Substitutions in an antibody Fv against a Klebsiella transposase

Target, a Klebsiella transposase (possibly one domain of it): MTLAEWFEERGCTKGRKQGREEGREEGERQATRKIALAMLRNGVDSALVSKTTGLSEQELSALAH

Starting Fv, with each chain numbered sequentially: VH: EVQLVQSGAEVKKPGSSVKVSCKASGGTFSKYFNSWVRQAPGQGLEWMGVIVPNYGMTDYAQKFQGRVTITADESTSTAYMELSSLRSEDTAVYYCAREPLKRSSSGPTYWGQGTLVTVSS VL: NFMLTQPHSVSESPGKTVTISCTRSSGSISLTGVQWYQQRPGSAPTTVIYRNSNRPSGVPDRFSGSIDSSSNSASLTISGLKTEDEADYYCQSGDLFSLTMVFGGGTKLTVL

This is the structural model for those sequences.
């Protein structure tokens, strides 16, 4: 099973920890960045990481550079 | 070629703490993951945790949560691992392992020479 | 959480080919990169394969890596086996969504 197929089975928003909610915004932001870094380390295409995590391509570029 | 040089061997008493350093020489990485991995005598490799120095992001293995602290000093390209409340079973060689982060994937992991920490009464 | 399972030991004669397996217990091995490390006695590990099949500079092309999605496993293959290849070999992988590293238990390769 390819990574793209895995994401399609689970939906494009499953990379976020939970749907919508209130709480500790800074903690959620750091958790999202940690997930994005893990995906980039595993070679996931940055466009797919952006779609999954909600981080912009510019934000992802800053993380990887 | 980048080399990772670790601090020297240490002998510690139970209940104390140890802080091991890991410094890059012969070059540096702009972005990287720095993991700490230990190996008890005759045993396999055990991951302890990681830091992403640019962001201060850390993650720790559950086994070490609360006892390990990983830090970095970007100005010296040095990472540190501190393990507290030492016990005899913490006797091991402690390795730093750096994985450079490229644009879309990681490069190969580079390993330090290891630091022997002996915990004895 | 997942485990990586390796055989405890393998042996083979010089000049022959050996394959060391690494099986992932849960989650797809094809979604995360597999690294292979060589550790000679008394020495630090060194990387022989990263991201499934890439060789770092200086690693001979007789070292190769592959994955098999159907068995959820990775393999390190060493052809033209030499006595200096006698070492412990560890596979390592991680999670798609965390910075965790997980190591296999290690395989002792004996060259007889």
């Amino acid at each position: 099973m390819t990574l793209a197929e895995w994401f399609e089975e689970r939906g494009c928003t499953k990379g976020r920890k939970q749907g919508r909610e209130e709480g500790r915004e800074e903690g959620e932001r750091q958790a999202t960045r940690k997930i994005a870094l893990a995906m980039l380390r595993n070679g996931v295409d940055s466009a797919l990481v952006s779609k999954t995590t909600g981080l912009s391509e510019q934000e992802l570029s800053a993380l990887a550079h | 070629e980048v080399q990772l040089v670790q601090s020297g061997a240490e002998v510690k008493k139970p209940g104390s703490s140890v802080k091991v350093s890991c410094k890059a020489s012969g070059g540096t990485f702009s972005k990287y993951f720095n993991s700490w991995v230990r190996q008890a005598p005759g045993q396999g490799l055990e991951w302890m945790g990681v830091i992403v120095p640019n962001y201060g992001m850390t993650d720790y293995a559950q086994k070490f949560q609360g006892r390990v602290t990983i830090t970095a000093d970007e100005s010296t390209s040095t990472a540190y691992m501190e393990l507290s409340s030492l016990r005899s079973e913490d006797t091991a060689v402690y390795y730093c392992a750096r994985e450079p982060l490229k644009r879309s994937s990681s490069g190969p992991t580079y390993w330090g020479q290891g630091t022997l920490v002996t915990v004895s009464s | 959480n997942f485990m990586l399972t390796q055989p405890h030991s393998v042996s083979e004669s010089p000049g022959k080919t050996v394959t060391i397996s690494c099986t992932r217990s849960s989650g797809s091995i094809s979604l995360t990169g597999v690294q292979w490390y060589q550790q000679r006695p008394g020495s630090a590990p060194t990387t022989v394969i990263y991201r499934n099949s890439n060789r770092p500079s200086g690693v001979p092309d007789r070292f190769s890596g592959s994955i098999d999605s159907s068995s959820n496993s990775a393999s390190l293959t060493i052809s033209g086996l030499k006595t200096e290849d006698e070492a412990d070999y560890y596979c390592q992988s991680g999670d798609l969504f965390s910075l965790t590293m997980v190591f296999g238990g290690g395989t002792k390769l004996t060259v007889l």

All structures and binding outcomes here were computed, and none came from an assay.

Candidate 1. Heavy D59F in CDR-H2 and heavy K102D in CDR-H3 were together predicted to impair binding relative to the starting design. One replaced an acid with an aromatic ring, and the other reversed a charge. Neither the start nor this candidate could be placed reliably on the target, so there were no contacts to explain the result.

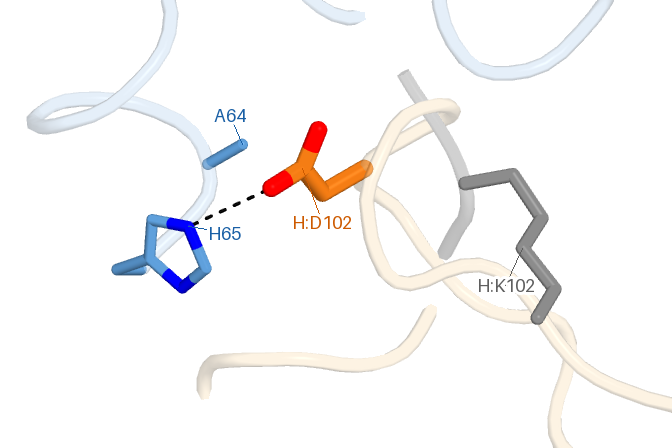
Heavy K102D is shown near target A64 and H65, with the old side chain gray, the new one orange and target residues blue. Throughout, dashed lines are the polar contacts of just the one model drawn; the text counts only contacts that most of the models share.

Candidate 2. Heavy D59W alone was predicted to be neutral. The tryptophan lay against target K34, whose long side chain offers a ring some nonpolar surface. With the starting pose uncertain, what the aspartate had contributed was unknown. The starting design was retained.

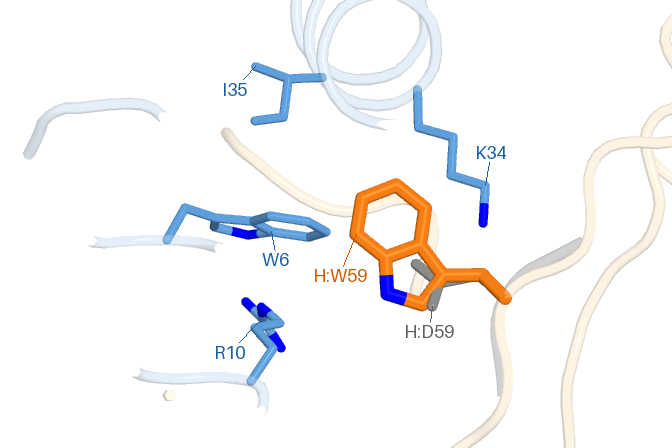
Heavy D59W is shown with target W6, R10, K34 and I35, the old binder overlaid on the new pose.

Candidate 3. Light G33A in CDR-L1 was predicted to boost binding greatly. The Fv now had a defined pose, in which the alanine rested against target N42 and hydrogen-bonded to it through its own backbone. The added methyl group may have supplied a close fit while restraining a loop that glycine left flexible. This became the best design so far.

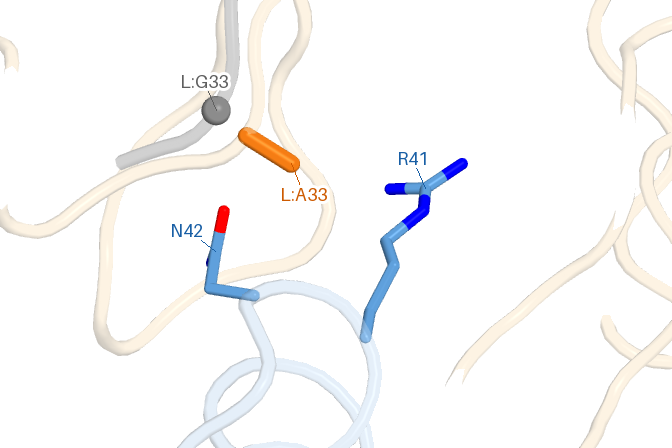
Light G33A is shown beside target R41 and N42.

Candidate 4. Heavy E99W in CDR-H3 made the Fv far less likely to bind, by the model. The glutamate had lain against target R41 and formed a salt bridge with it, whereas the tryptophan variant found no dependable pose. Lost charge pairing, added bulk or both could have been responsible.

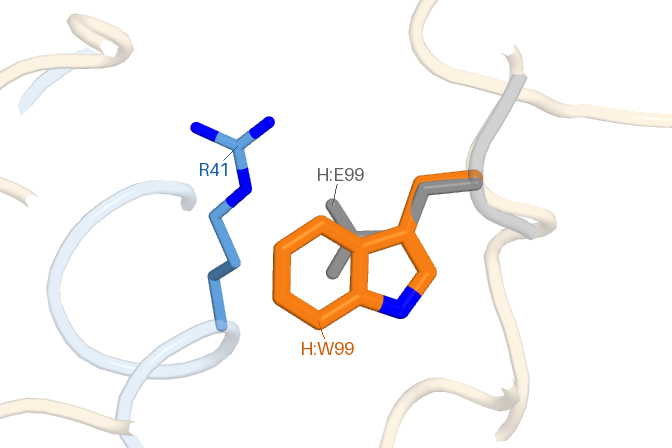
Heavy E99W is shown with target R41, the variant overlaid on the earlier design's pose.

Candidate 5. Light A33L, combined with light L96M in CDR-L3, left predicted binding about unchanged. Light L33 still touched target N42 but lacked the backbone hydrogen bond. The methionine kept its predecessor's contact with target N42 and also reached target W6, F7, M39 and V44. Elsewhere, heavy V52 met target L37, while light M101 left target R41. Gains and losses may have cancelled, and neither substitution was kept.

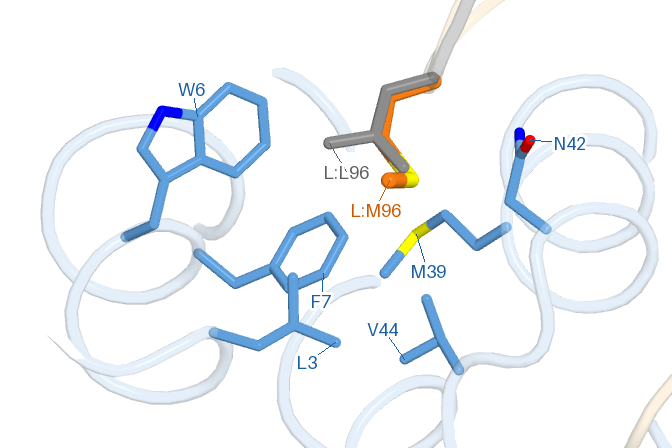
Light L96M is shown with target L3, W6, F7, M39, N42 and V44, the old binder overlaid on the new pose.

Candidate 6. Light L96Y was expected to hurt binding. The leucine had touched target N42, but the tyrosine lay against target W6 instead, and light T32 also lost its contact with that asparagine. The larger, rigid ring may have loosened the light chain's fit around target N42.

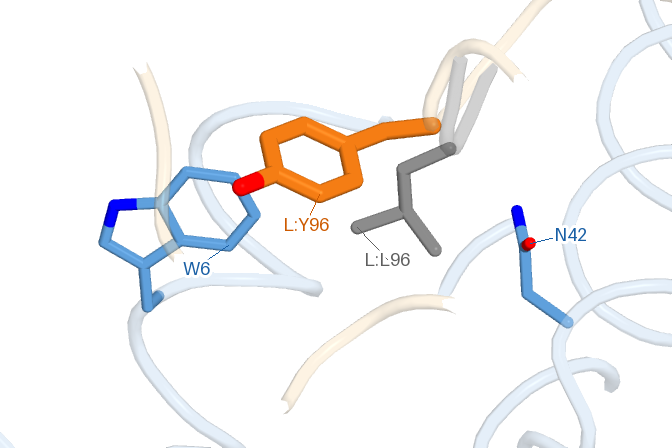
Light L96Y is shown with target W6 and N42, the old binder overlaid on the new pose.

Candidate 7. Light T100A in CDR-L3 was predicted to diminish binding. The threonine had made no consistent target contact, and the alanine only grazed target R41. However, light T32 parted from target N42 and light M101 from target R41, suggesting that the threonine helped position the surrounding loops.

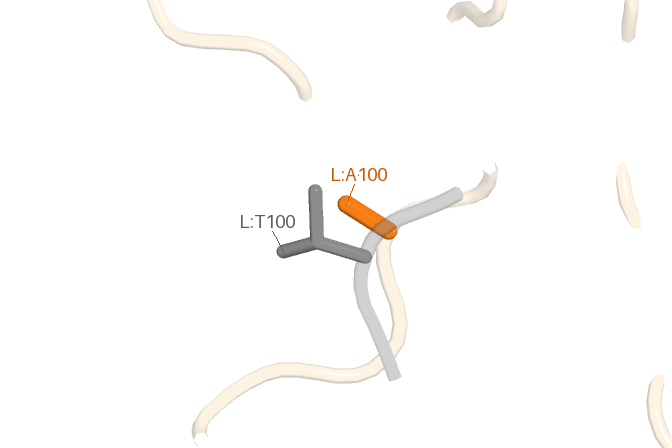
Light T100A is shown with the old binder overlaid on the new pose and no target residue near enough to draw.

Candidate 8. Heavy S104G in CDR-H3 was expected to make little difference to binding. The serine had brushed target L40, and the glycine was similarly marginal to target L40, A64 and H65, consistent with a peripheral position. Heavy Y55 lost its hydrogen bond to the target L63 backbone without an evident net cost. The serine stayed.

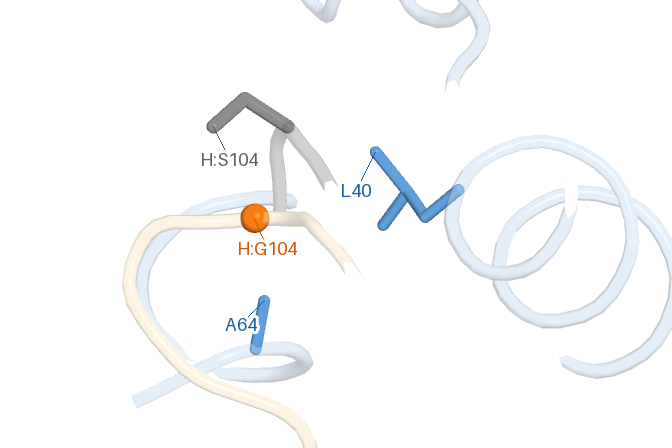
Heavy S104G is shown with target L40 and A64, the old binder overlaid on the new pose.

Candidate 9. Heavy S106R in CDR-H3 with light L99V in CDR-L3 was predicted to be deleterious. Where the serine had scarcely reached target R41, the arginine pressed a like charge against it. The valine kept the contact with target A38 and the backbone hydrogen bond to target R41, but touched target L37 instead of K34. Heavy S30, K31 and Y55 gained hydrogen bonds, while heavy Y55 lost its bond to target L63, heavy M57 left target R33 and light M101 left target R41. Charge repulsion was a plausible cause, but neither substitution was tested alone.

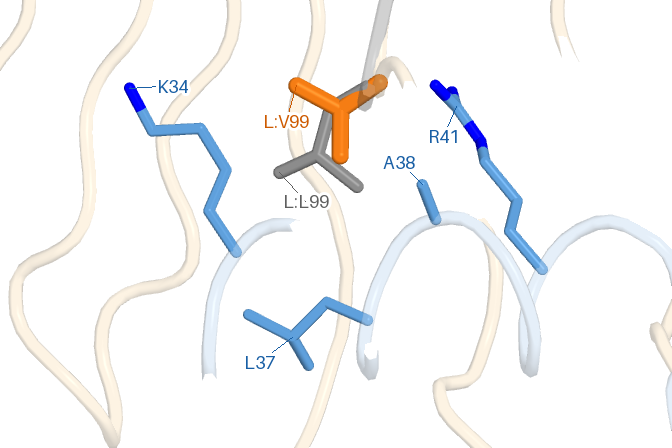
Light L99V is shown with target K34, L37, A38 and R41, the old binder overlaid on the new pose.

Candidate 10. Heavy R103K and heavy G107S, both in CDR-H3, were predicted to improve binding. The arginine had touched and hydrogen-bonded to target S61. The lysine instead lay against target L40 and R41 and bonded to their backbone, near a helix end where carbonyls can favor a positive group. Heavy position 107 made no lasting contact before or after, though serine might have stiffened the loop. Their effects could not be separated, and both joined light G33A in the best design so far.

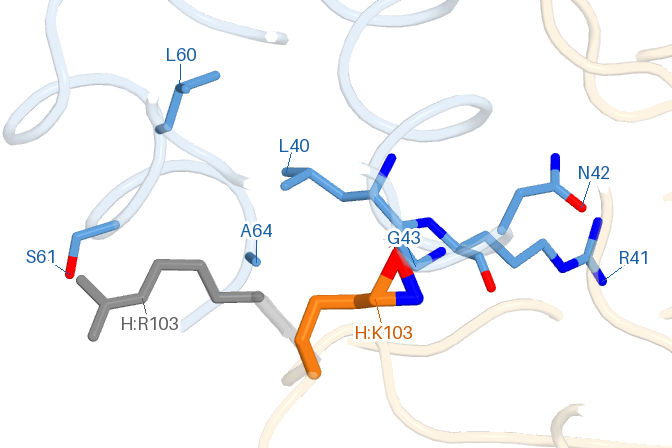
Heavy R103K is shown among target residues including L40, R41 and S61.

Candidate 11. Heavy D59E with heavy E99A was predicted to impair binding severely. Heavy E59 preserved the aspartate's salt bridge to target K34, though not its packing. The alanine gave up the salt bridge to target R41, and heavy K103 lost its hydrogen bonds to the target backbone and its contact with that arginine. As in candidate 4, removing the acid facing target R41 was a likely contributor.

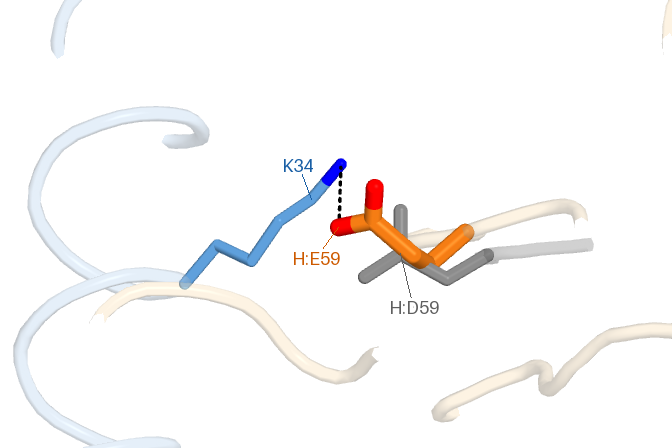
Heavy D59E is shown beside target K34.

Candidate 12. With heavy Y55F in CDR-H2, the Fv was less likely to bind, by the model. The tyrosine had hydrogen-bonded to the target L63 backbone and, through its own backbone, to target Q30. Phenylalanine touched target L37 and L63 but made neither bond. Light F97 gained contact with target I35, while heavy K103 lost its hydrogen bonds. The hydroxyl seemed useful, although candidate 8 suggested that its bond alone might not explain the decline.

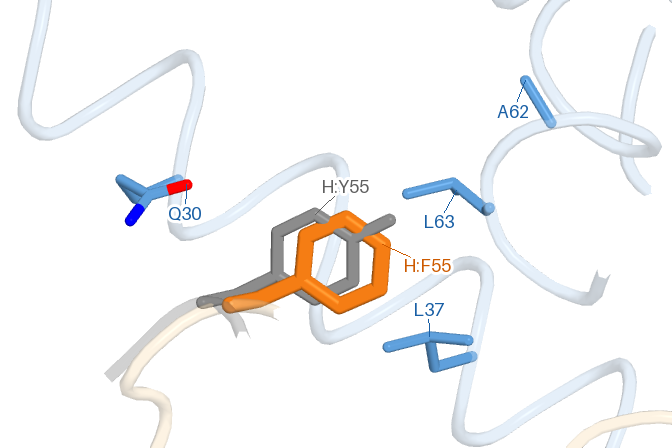
Heavy Y55F is shown with target Q30, L37, A62 and L63.

Candidate 13. Heavy D59I was expected to hurt binding badly. The aspartate had nestled against target K34 in a salt bridge, and with isoleucine no reliable pose remained. A branched hydrocarbon cannot pair with that charge, which probably mattered. Tryptophan had been neutral here in candidate 2, but in a design with no settled pose to lose.

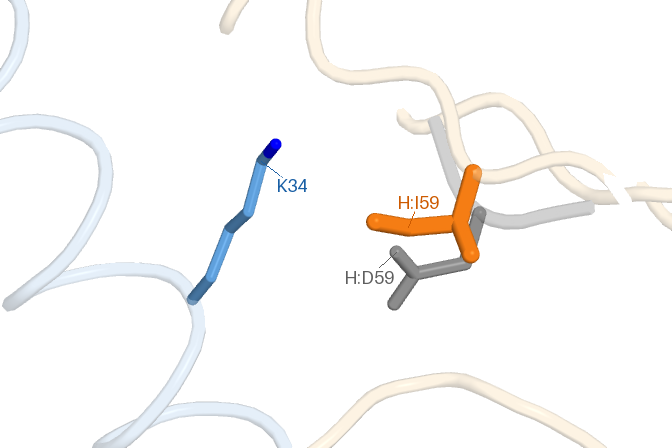
Heavy D59I is shown beside target K34.

Candidate 14. Heavy E99Q, together with light T32G in CDR-L1, was predicted to be strongly deleterious. The glutamate had paired with target R41 and the threonine had touched target N42, but the variant could not be placed with confidence. Glutamine keeps glutamate's shape without its charge, again pointing to the salt bridge, although the glycine could also have caused the loss.

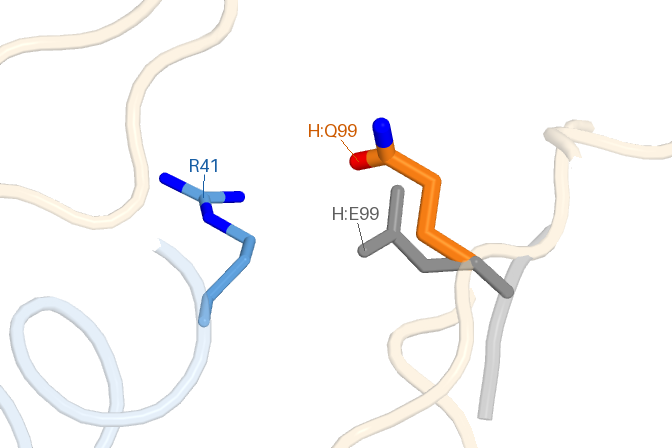
Heavy E99Q is shown beside target R41.

Candidate 15. Heavy K103R and light A33G, both returns to starting residues, were predicted to diminish binding sharply. The arginine touched target L40 without the lysine's hydrogen bonds or its contact with target R41. The glycine only skimmed target N42 and no longer bonded to it. This agreed with candidate 3 on the value of the alanine, though each reversion's share was unresolved.

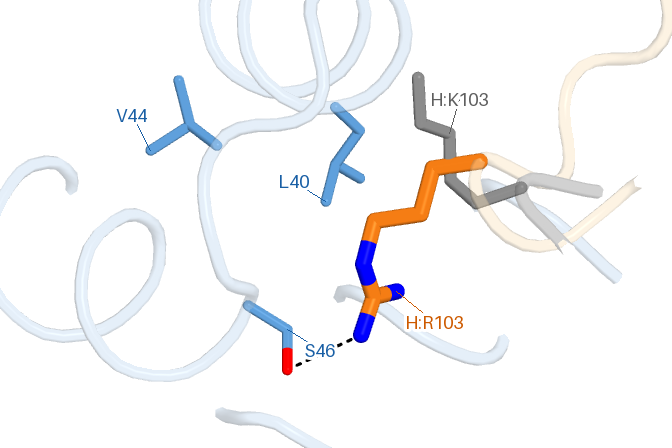
Heavy K103R is shown with target L40, V44 and S46, the old binder overlaid on the new pose.

Candidate 16. Heavy L101W in CDR-H3 left the Fv much less likely to bind, by the model. Tryptophan kept the leucine's contacts with target L37 and A64 and added target L40. Heavy K103 gained a backbone bond with target A64, and light F97 met target I35. However, the heavy Y55 hydrogen bond moved from target L63 to A62, and heavy D59 lost both packing and salt bridge with target K34. The bulky ring may have shifted the interface enough to break that pair.

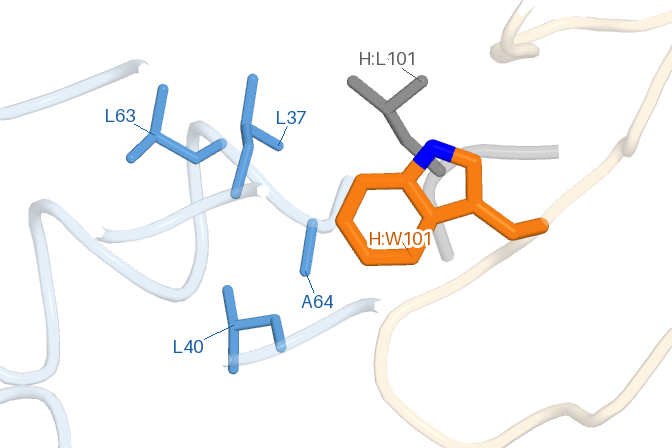
Heavy L101W is shown with target L37, L40, L63 and A64.

Candidate 17. Heavy F33Y in CDR-H1 and light D95Y in CDR-L3 were predicted to be beneficial. Heavy Y33 kept the ring against target R41 and added a hydrogen bond to the target L37 backbone. Light Y95 bonded to target N42 through its backbone, as the aspartate had. Heavy K103 lost its bonds to target L40 and R41, so these appeared dispensable here. The new hydrogen bond offered an explanation, but neither substitution was isolated. Both entered the best design so far.

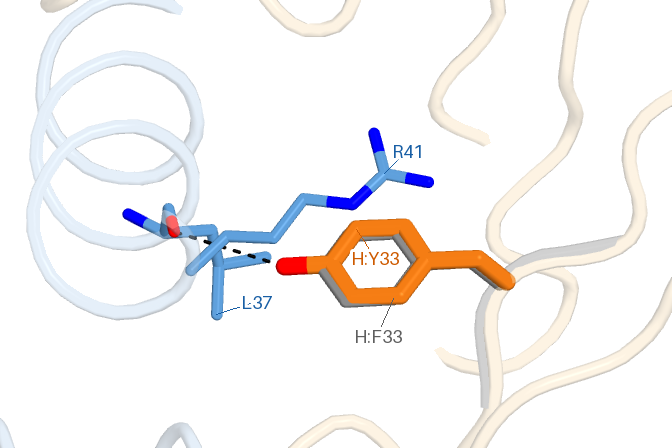
Heavy F33Y is shown with target L37 and R41.

Candidate 18. Heavy Y33K with heavy Y55G was predicted to impair binding greatly. Heavy Y33 had engaged target L37 and R41, and heavy Y55 target Q30 and L63. Without them, no trustworthy pose emerged. Losing both rings and their hydroxyls probably contributed, and the lysine may also have been repelled by target R41.

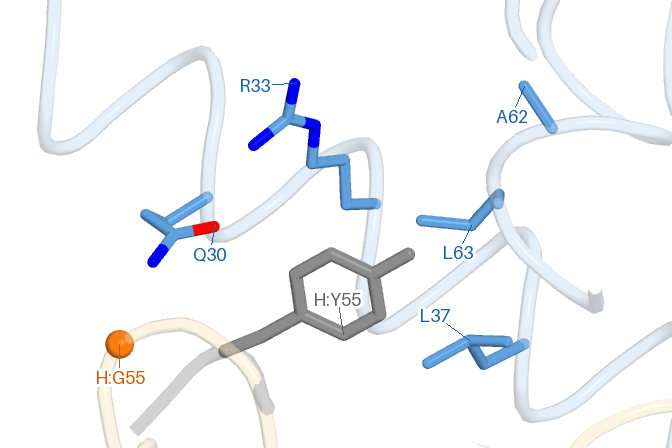
Heavy Y55G is shown with target Q30, R33, L37, A62 and L63, the variant overlaid on the earlier design's pose.

The best design overall was candidate 17, which was predicted to bind far better than the start. It carried heavy F33Y, R103K and G107S, and light G33A and D95Y.

Final sequence: VH: EVQLVQSGAEVKKPGSSVKVSCKASGGTFSKYYNSWVRQAPGQGLEWMGVIVPNYGMTDYAQKFQGRVTITADESTSTAYMELSSLRSEDTAVYYCAREPLKKSSSSPTYWGQGTLVTVSS VL: NFMLTQPHSVSESPGKTVTISCTRSSGSISLTAVQWYQQRPGSAPTTVIYRNSNRPSGVPDRFSGSIDSSSNSASLTISGLKTEDEADYYCQSGYLFSLTMVFGGGTKLTVL

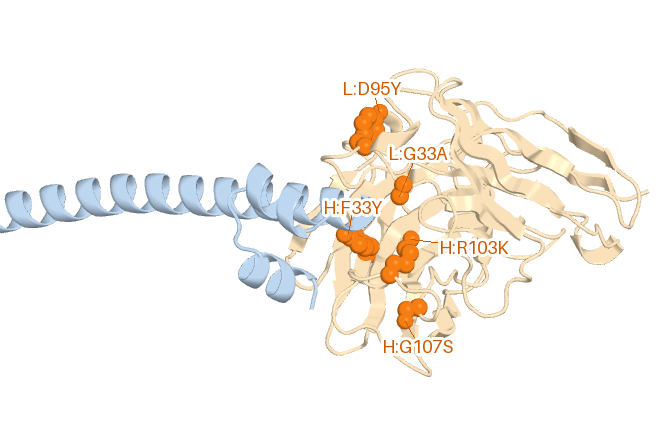
The final complex is shown with the target pale blue, the binder pale orange and the side chains that differ from the start as orange spheres.

For this target, the predictions favored acids facing its basic helix: heavy D59 against target K34 and heavy E99 against target R41. They favored tyrosines at heavy 33 and 55, combining ring contacts with hydrogen bonds to the target backbone, and a medium-sized nonpolar residue, heavy L101, against target L37 and A64. Heavy M57 and light F97 and L99 covered more of that helix. Target N42 was held by light T32, A33 and the backbone of light Y95, and alanine at light 33 gave the only predicted gain traced to a single substitution.

The predictions argued against removing either acid, enlarging heavy L101 to tryptophan or light L96 to tyrosine, and trimming light T100. Paired substitutions also cautioned against glycine at light 32 or 33, and against positive charge at heavy 33 or 106, near target R41. Extra nonpolar contacts were not expected to help when they came at the cost of established polar ones.